# Antibody Fv design against a TusA family sulfurtransferase

The starting design was an antibody Fv against a TusA family sulfurtransferase from a Deltaproteobacteria bacterium. Every structure and binding change described here came from computation, not from experiment.

Target sequence: MHRLRAGHRDDLRARVTPPLELDLRGVKCPLSWAKAKVRLEALPRGAELDLLLDDPQAVRDIPRAAEAAGHHVVAVAHETERWRIRIEA

Starting Fv: VH: QVQLVQSGAEVKKPGASVKVSCRASGYTFTSHKLHWVRQAPGQGLEWMGWSLPGVGLGNYTQKFQGRVTLTTDTSINTAYMELSRLRPDDTAVYYCARGGGWERFSYAFDPWGQGTLVTVSS VL: QSVLTQPPSASGSPGQSVTISCTGTSNDVGEPNEVSWYQHHPGKAPKLMIYEDNKLFSGVPDRFSGSKSGNTASLTVSGLQAEDEADYYCNSGKNPRSMVFGGGTKLTVL

Predicted structure:
């Protein structure tokens, strides 16, 4: 059996198109949300945006604000020097 | 091996609360939403809500707002669903299921927990 | 409330093909929403069969297929086997206002 099968991590190891990124490191709330909100509103419905953050308050508050605005928080990860939040518009 | 293992069956009286646990293994617990779905006898699947571990974020259908609390404990990779003010029509099998996240970019549910039967009767 | 309409039942003889529909609105099924399909045998947890409208989940036989046109998603089971007798549910995963399962379709193998 040599067919690639969906649903396993290895089966999905290559994304054809990476998500768009918005780097908000060095930006504090509420400005970080204002910038994220403008960008999300400009995206087609269903498009994904990764936010890069270094403000702990933004990491707490932006997920709630995005859901309240009608977007969908997919995941949050703490990377070596930053947080990454994936949101679907 | 990605697994979700749920707590055992419960019998409750009307007006009580129940708290069902769902222990995750084999993936990064904080990288995916965890969903809760129930099935009452003779009924279809009913989505209840989701939680995003580590962030304190969740959402519920309007039907369950005010009665359901979804929490997580990232130190033991465990999610909890608490349903309060139980009624006999809350009798159901309750499932947890892993949703979309970093390791997957679909919103499909995989894996599912084995289910927890909650019986509400006098 | 369910906003995804499935037929309550479907049937076919062994070796035949059966198609199960899942109809919603542009906010439920139409792009950019993604539909997934679940097989549910009594007493077991639901099993993911199809995700992202038409992608086969790992370990699922390729006689299962999914498609979507407009506001209707479809699950097709070809080469029907006795083990395919189960309940089948569709779900939209990208719209939290309508993140619901369809009502379910009981598939009987004659």
């Amino acid at each position: 059996m040599h067919r690639l099968r969906a649903g396993h991590r290895d089966d999905l190891r290559a994304r054809v198109t990476p998500p768009l990124e918005l780097d908000l490191r060095g930006v504090k709330c509420p400005l970080s949300w204002a910038k994220a909100k403008v960008r999300l509103e400009a995206l087609p419905r269903g498009a994904e945006l990764d936010l890069l953050l270094d403000d702990p308050q933004a990491v707490r508050d932006i997920p709630r604000a995005a859901e309240a605005a009608g977007h969908h928080v997919v995941a949050v990860a703490h990377e070596t020097e930053r947080w990454r939040i994936r949101i679907e518009a | 091996q990605v697994q979700l293992v749920q707590s055992g069956a419960e019998v409750k009286k009307p007006g009580a609360s129940v708290k069902v646990s769902c222990r995750a293994s084999g993936y990064t617990f904080t990288s995916h939403k965890l969903h809760w779905v129930r099935q009452a006898p003779g009924q279809g699947l009913e989505w209840m809500g989701w939680s995003l571990p580590g962030v304190g974020l969740g959402n519920y259908t309007q039907k369950f707002q005010g009665r359901v609390t979804l929490t997580t404990d990232t130190s033991i990779n465990t999610a909890y669903m608490e349903l309060s003010r139980l009624r006999p029509d809350d009798t159901a099998v309750y499932y947890c299921a892993r949703g979309g996240g970093w390791e997957r970019f679909s919103y499909a549910f995989d894996p599912w927990g084995q289910g927890t039967l909650v019986t509400v009767s006098s | 409330q369910s906003v995804l309409t499935q037929p309550p039942s479907a049937s076919g003889s062994p070796g035949q093909s059966v198609t199960i529909s899942c109809t919603g609105t542009s906010n439920d099924v139409g792009e950019p929403n993604e539909v997934s399909w679940y097989q549910h045998h009594p007493g077991k947890a639901p099993k993911l069969m199809i995700y992202e409208d038409n992608k086969l989940f790992s370990g699922v036989p390729d006689r299962f297929s999914g498609s979507k046109s407009g506001n209707t998603a479809s699950l097709t089971v070809s080469g029907l086997q006795a083990e395919d007798e189960a309940d089948y549910y569709c779900n939209s995963g990208k719209n939290p206002r309508s993140m619901v399962f369809g009502g379910g379709t009981k598939l009987t193998v004659l």

Numbering runs sequentially along each chain. Antibody residues are marked heavy or light, and unmarked residues are the target's.

The Fv lay across a helix and neighbouring strands. In CDR-H2, heavy Trp50, Val55 and Leu57 covered the helix around Pro63, Arg64 and Glu67. Heavy Lys33 hydrogen-bonded to the Val73 backbone, while heavy Trp102 of CDR-H3 rested on Ala75 through Ala77, Arg84 and Arg86. In CDR-L3, light Pro96 met His72 and light Lys94 formed a salt bridge with Glu88.

Round 1. Light P32Q left computed binding about level. The CDR-L1 proline had rested against Arg45 and Gly46, whereas glutamine found no lasting partner in a shifted pose. That contact appeared dispensable.

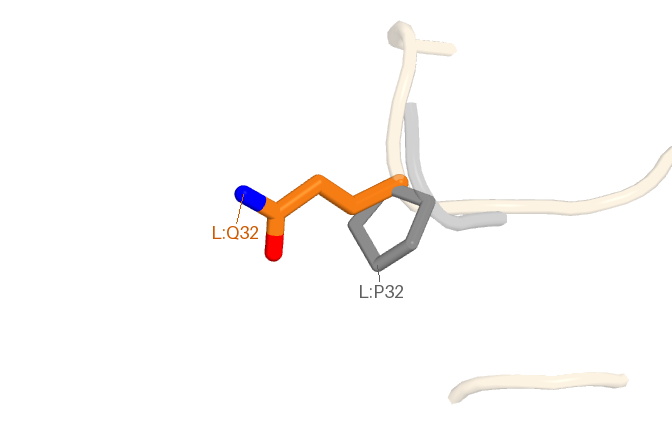
Light P32Q with the old binder laid onto the new pose, old side chain gray and new orange; target residues, blue in close-ups, are too distant to appear. Only one of the repeated predictions is pictured each time, with dashes for its possible hydrogen bonds; the description keeps to bonds found in a majority of the models.

Round 2. Heavy L52A with light F57M/R97S was predicted to destabilize the complex. Heavy Leu52 in CDR-H2 had grazed Val73 and Val76, light Phe57 had grazed Gly7, and light Arg97 had no stable partner. The variant could not be placed reliably, and these faint contacts did not explain the loss.

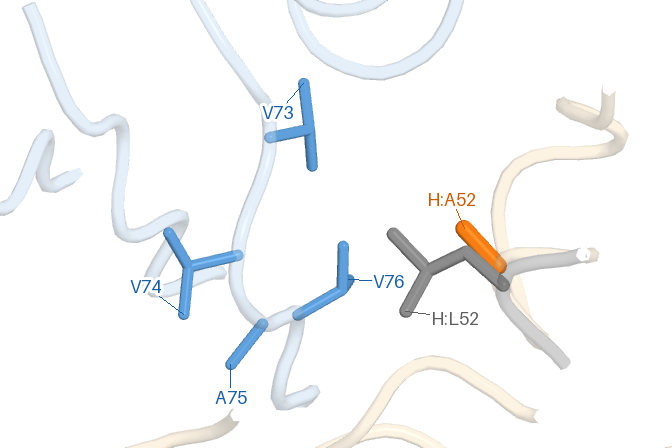
Heavy L52A beside target Val73 through Val76.

Round 3. Heavy F105Y scored on a par with the parent sequence. The CDR-H3 phenylalanine had packed against Arg15, while tyrosine only brushed Arg15 and Arg86. Close packing there seemed to matter little.

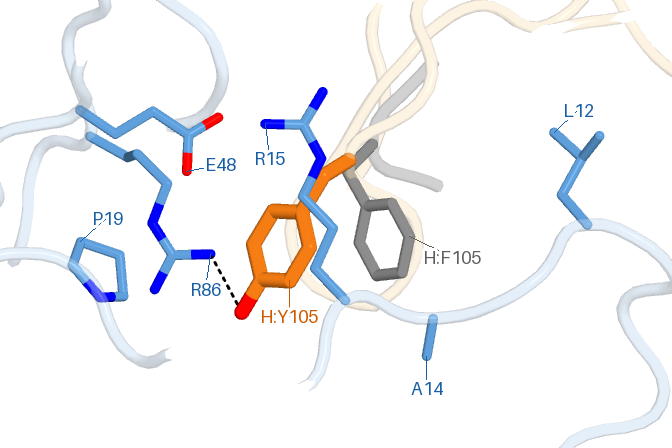
Heavy F105Y near target Arg15, Glu48 and Arg86.

Round 4. With heavy G101A/F105V and light L56I, computed binding went down. The swaps added a methyl where the CDR-H3 glycine skirted Val74 and Ala75, removed the ring against Arg15, and altered a CDR-L2 residue lacking stable contacts. No dependable pose emerged to separate their effects.

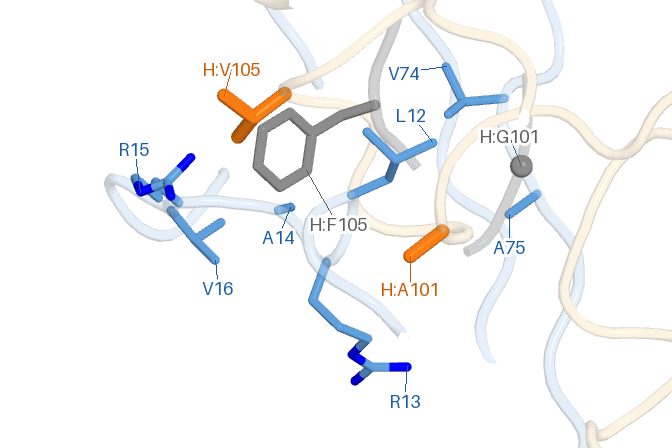
Heavy F105V/G101A near target Arg15, Val74 and Ala75.

Round 5. Heavy T30K/G101I with light S58L scored below the parent sequence. Heavy Thr30 had brushed Val76, and light Ser58 had skimmed the target's N-terminal stretch. Isoleucine at heavy 101 may have crowded the strand, but the pose was uncertain and all the swaps added bulk.

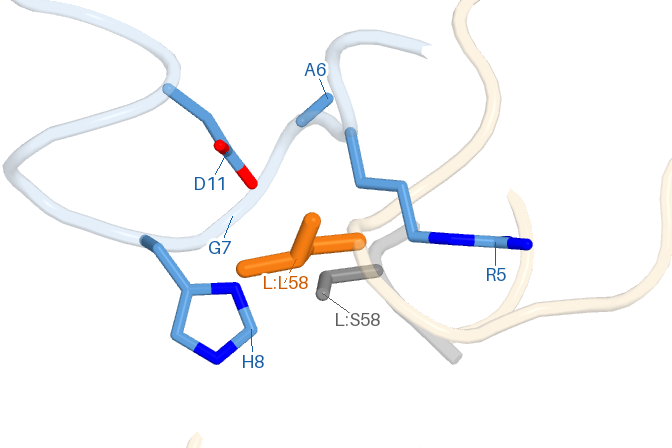
Light S58L, laid onto the earlier pose, near target Arg5, His8 and Asp11.

Round 6. Heavy G54V/S106P with light G93R was predicted to stabilize the complex and became the parent sequence. None of the old residues had held a stable contact. Now heavy Val54 packed on Val76, heavy Pro106 grazed Val74, and light Arg93 formed a salt bridge with Glu88. The pose moved, bringing heavy Leu52 onto Val76 but costing heavy Gly56 its hydrogen bond to Arg64. Added nonpolar cover and charge pairing were both plausible contributors.

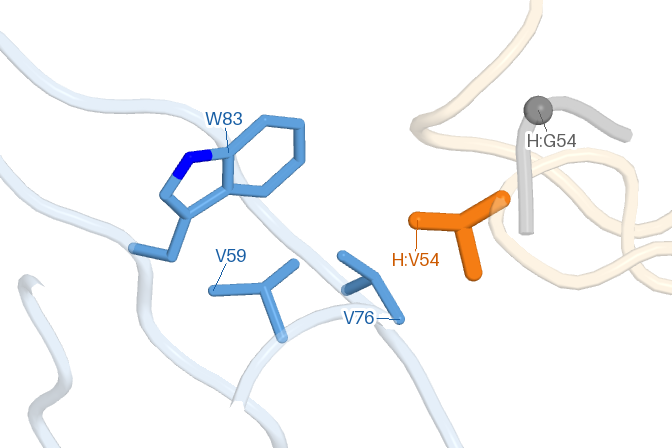
Heavy G54V beside target Val59, Val76 and Trp83.

Round 7. Heavy W50T/W102M with light Y51M made little difference to computed binding. Threonine gave up the tryptophan's packing on Glu67 and His72, heavy Met102 kept most of the strand contacts, and the light framework swap made none. In the shifted pose heavy Arg104 paired with Glu48, possibly compensating. Neither tryptophan looked essential, and the parent sequence stayed.

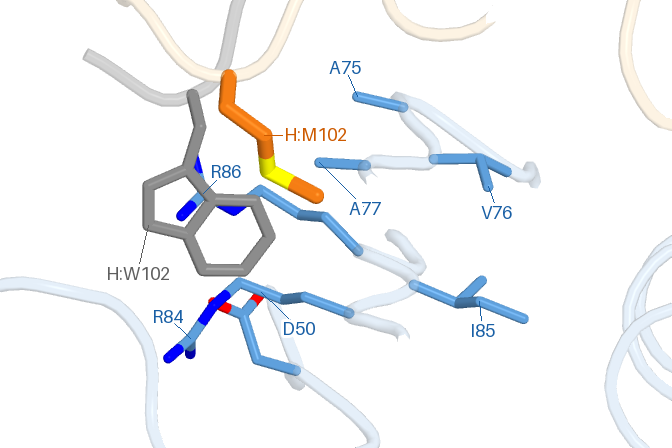
Heavy W102M over target Ala75 through Ala77, Arg84 and Arg86.

Round 8. Heavy V54I with light L56Y/R97S scored level with the parent sequence. Heavy Ile54 reached Trp83 as well as Val76, and light Tyr56 gained a hydrogen bond to Arg3. Light Ser97 lost the salt bridge that arginine had by now formed with Glu67, but hydrogen-bonded to Glu67 and His72. Gains and losses may have cancelled as the pose shifted.

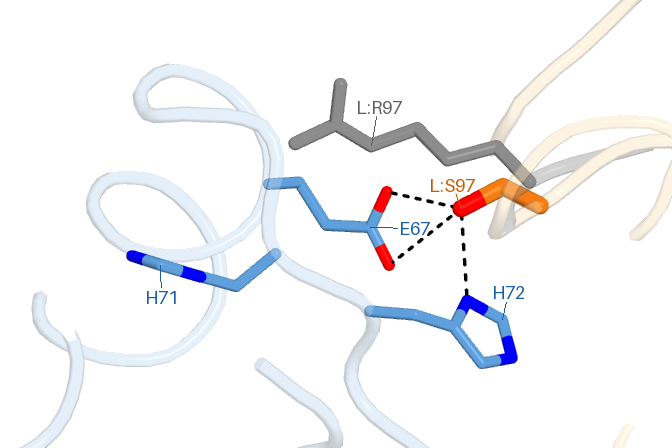
Light R97S near target Glu67, His71 and His72, with the old binder laid onto the new pose.

Round 9. On heavy W102P alone, computed binding went up, and the swap was kept. Proline lost the tryptophan's reach to Asp50 and Ile85 but still covered Ala75 through Ala77, Arg84 and Arg86, and its backbone hydrogen-bonded to Arg86. With the pose adjusted, heavy Lys33 traded a hydrogen bond to His72 for one to the Val74 backbone. A compact, rigid residue probably seated CDR-H3 better against the strands.

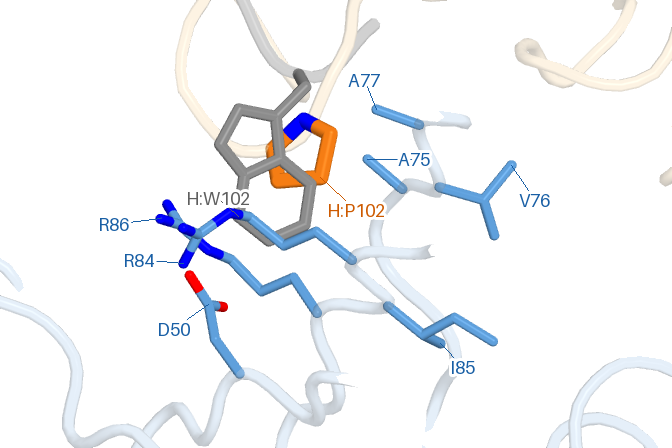
Heavy W102P over target Ala75 through Ala77, Arg84 and Arg86.

Round 10. Light R97K left predicted binding essentially unchanged. Lysine lost arginine's hydrogen bonds to the Glu67 and His71 backbones but preserved the Glu67 salt bridge and packed on His72. Either cation appeared to suit this CDR-L3 position.

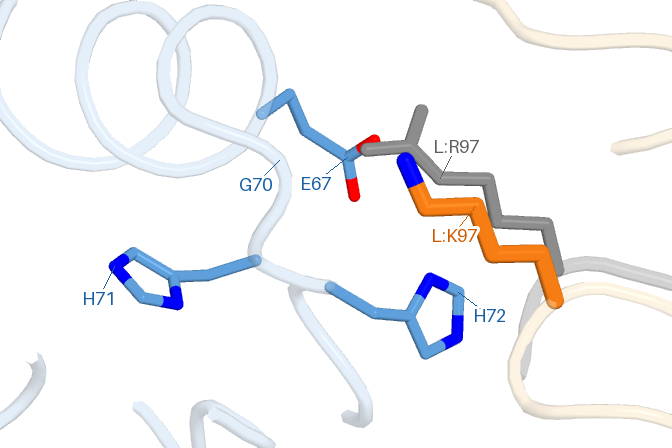
Light R97K beside target Glu67 and Gly70 through His72.

Round 11. Heavy P102D scored far below the parent sequence. Proline's strand packing and Arg86 hydrogen bond gave way to an unreliable pose. Despite the nearby arginines, a carboxylate probably fitted poorly over Ala75 through Ala77, where tryptophan, methionine and proline had all offered nonpolar surface.

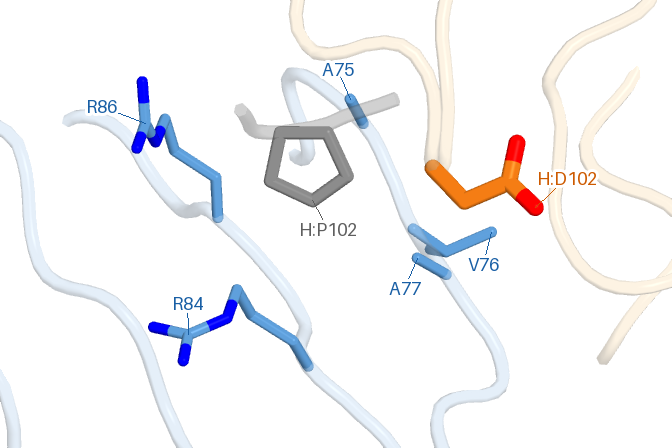
Heavy P102D, laid onto the earlier pose, near target Ala75 through Ala77, Arg84 and Arg86.

Round 12. Heavy V54I/L57M/G100A was predicted to destabilize the complex severely. Heavy Val54 had packed on Trp83, heavy Leu57 on Arg64 and Glu67, and heavy Gly100 had grazed Ala75. No trustworthy pose remained. Because heavy Ile54 had been tolerated in round 8, the other swaps were likelier causes, though the background differed.

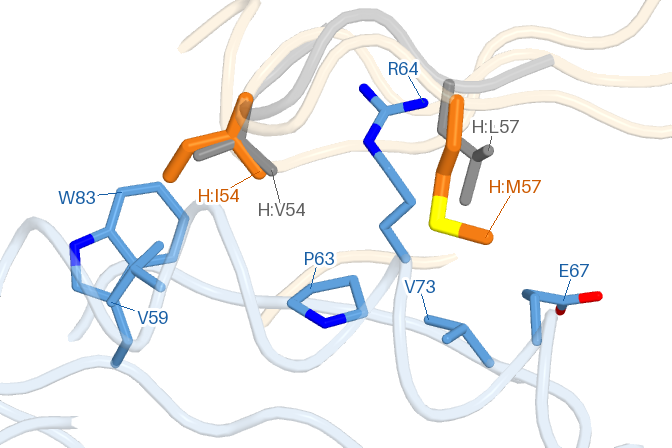
Heavy L57M/V54I, laid onto the earlier pose, near target Pro63, Arg64, Glu67 and Trp83.

Round 13. With heavy T30E/V55A and light P96K, computed binding went up sharply, giving a new parent sequence. Light Lys96 kept proline's backbone hydrogen bond to His72, added bonds to the Gly70 and Ala89 backbones, and packed on His72 and Glu88. Heavy Ala55 released Arg60 but held Pro63 and Arg64, while heavy Leu52 gained Pro63 and heavy Val54 gained Val59. Heavy Glu30, like the threonine before it, only grazed Trp83. The lysine's reach and closer CDR-H2 packing could each have helped; neither was isolated.

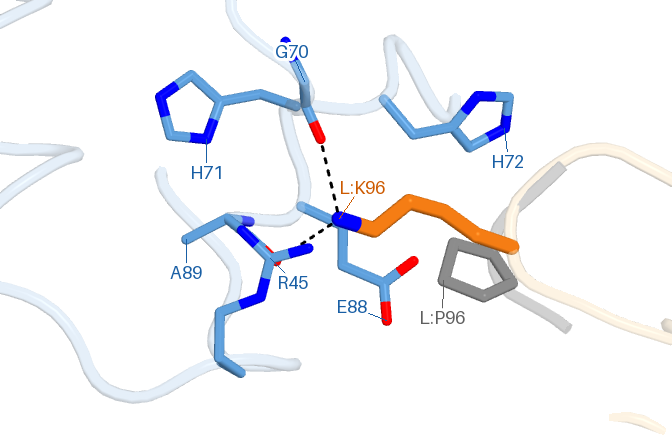
Light P96K among target Gly70, His72, Glu88 and Ala89.

Round 14. Heavy K33R/Y107T with light K96R sent computed binding steeply down. Heavy Arg33 in CDR-H1 gained a Glu67 salt bridge but lost the Val74 backbone bond. Heavy Thr107 abandoned tyrosine's hydrogen bond to Glu48 and its packing on Val74. Light Arg96 kept lysine's hydrogen bonds but approached the like-charged Arg45, and the pose moved. Repulsion and a looser grip on Val74 were both possible causes.

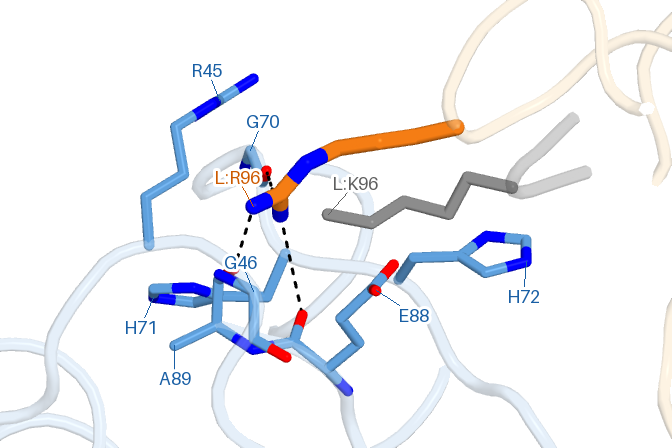
Light K96R near target Arg45, Gly70, His72, Glu88 and Ala89.

Round 15. Heavy F29I/H32A with light R97K scored about even with the parent sequence. In CDR-H1, heavy 29 had no stable contact either way, and heavy 32 still only brushed Val76. Light Lys97 again held Glu67 and His72, while losing the His71 backbone bond. Heavy Thr28 slipped off His78 at no apparent cost.

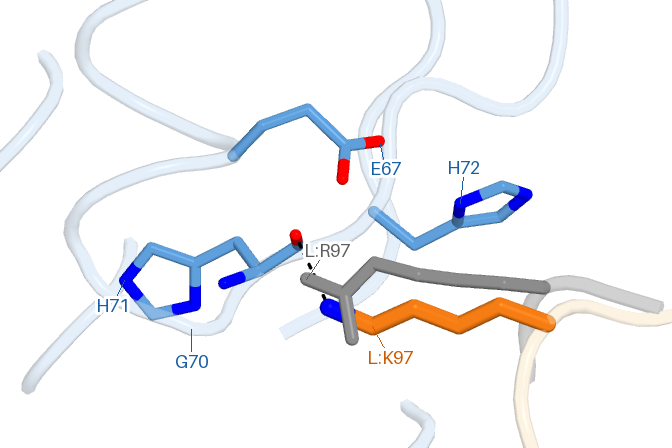
Light R97K beside target Glu67, His71 and His72.

Round 16. Heavy S31G/G101S with light E31D barely moved computed binding. Heavy Gly31 lost serine's packing on Ala77 and His78 and its bond to the His78 backbone. Heavy Ser101 skimmed Ala75 through Ala77 as glycine had, and light Asp31 lost a faint touch on Arg15. The His78 contacts seemed expendable, and a small side chain fitted at heavy 101.

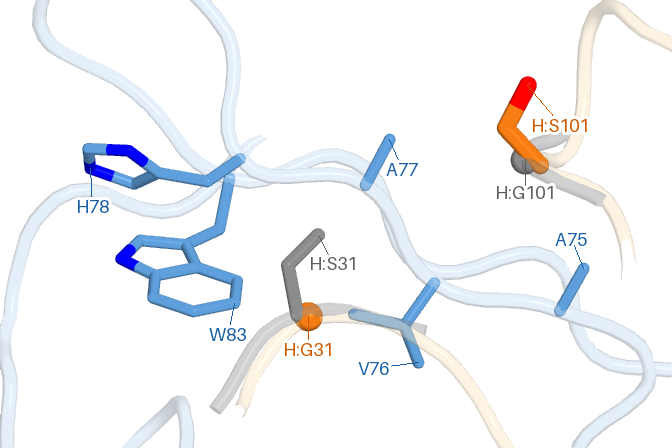
Heavy S31G/G101S near target Ala75 through His78 and Trp83.

The best design came from round 13 and carried heavy T30E/G54V/V55A/W102P/S106P and light G93R/P96K. Its predicted binding was far above the start's, with a confidently modelled interface.

Final Fv: VH: QVQLVQSGAEVKKPGASVKVSCRASGYTFESHKLHWVRQAPGQGLEWMGWSLPVAGLGNYTQKFQGRVTLTTDTSINTAYMELSRLRPDDTAVYYCARGGGPERFPYAFDPWGQGTLVTVSS VL: QSVLTQPPSASGSPGQSVTISCTGTSNDVGEPNEVSWYQHHPGKAPKLMIYEDNKLFSGVPDRFSGSKSGNTASLTVSGLQAEDEADYYCNSRKNKRSMVFGGGTKLTVL

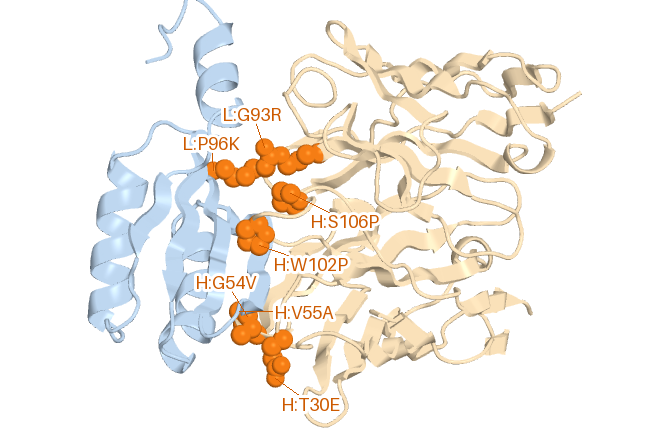
The final complex, target pale blue and binder pale orange, with side chains changed from the start as orange spheres.

The predictions favored nonpolar cover of the strands from Val73 to Ala77 and of the adjoining helix. The clearest single preference was proline at heavy 102. The best design also placed leucine, valine, alanine and leucine at heavy 52, 54, 55 and 57, against Val59, Pro63, Arg64, Val76 and Trp83. Heavy Lys33 bonded to the strand backbone, and heavy Tyr107 bridged Val74 and Glu48. Cations in CDR-L3 suited the remaining edge: arginine at light 93 for Glu88, lysine at light 96 for the Gly70 and Ala89 backbones, and arginine or lysine at light 97 for Glu67, although serine was tolerated there in one combination.

The predictions argued most clearly against aspartate at heavy 102. On evidence from combined swaps only, they also cautioned against bulk at heavy 100 or 101, replacing heavy Lys33, Leu57 or Tyr107, and placing arginine at light 96 beside Arg45.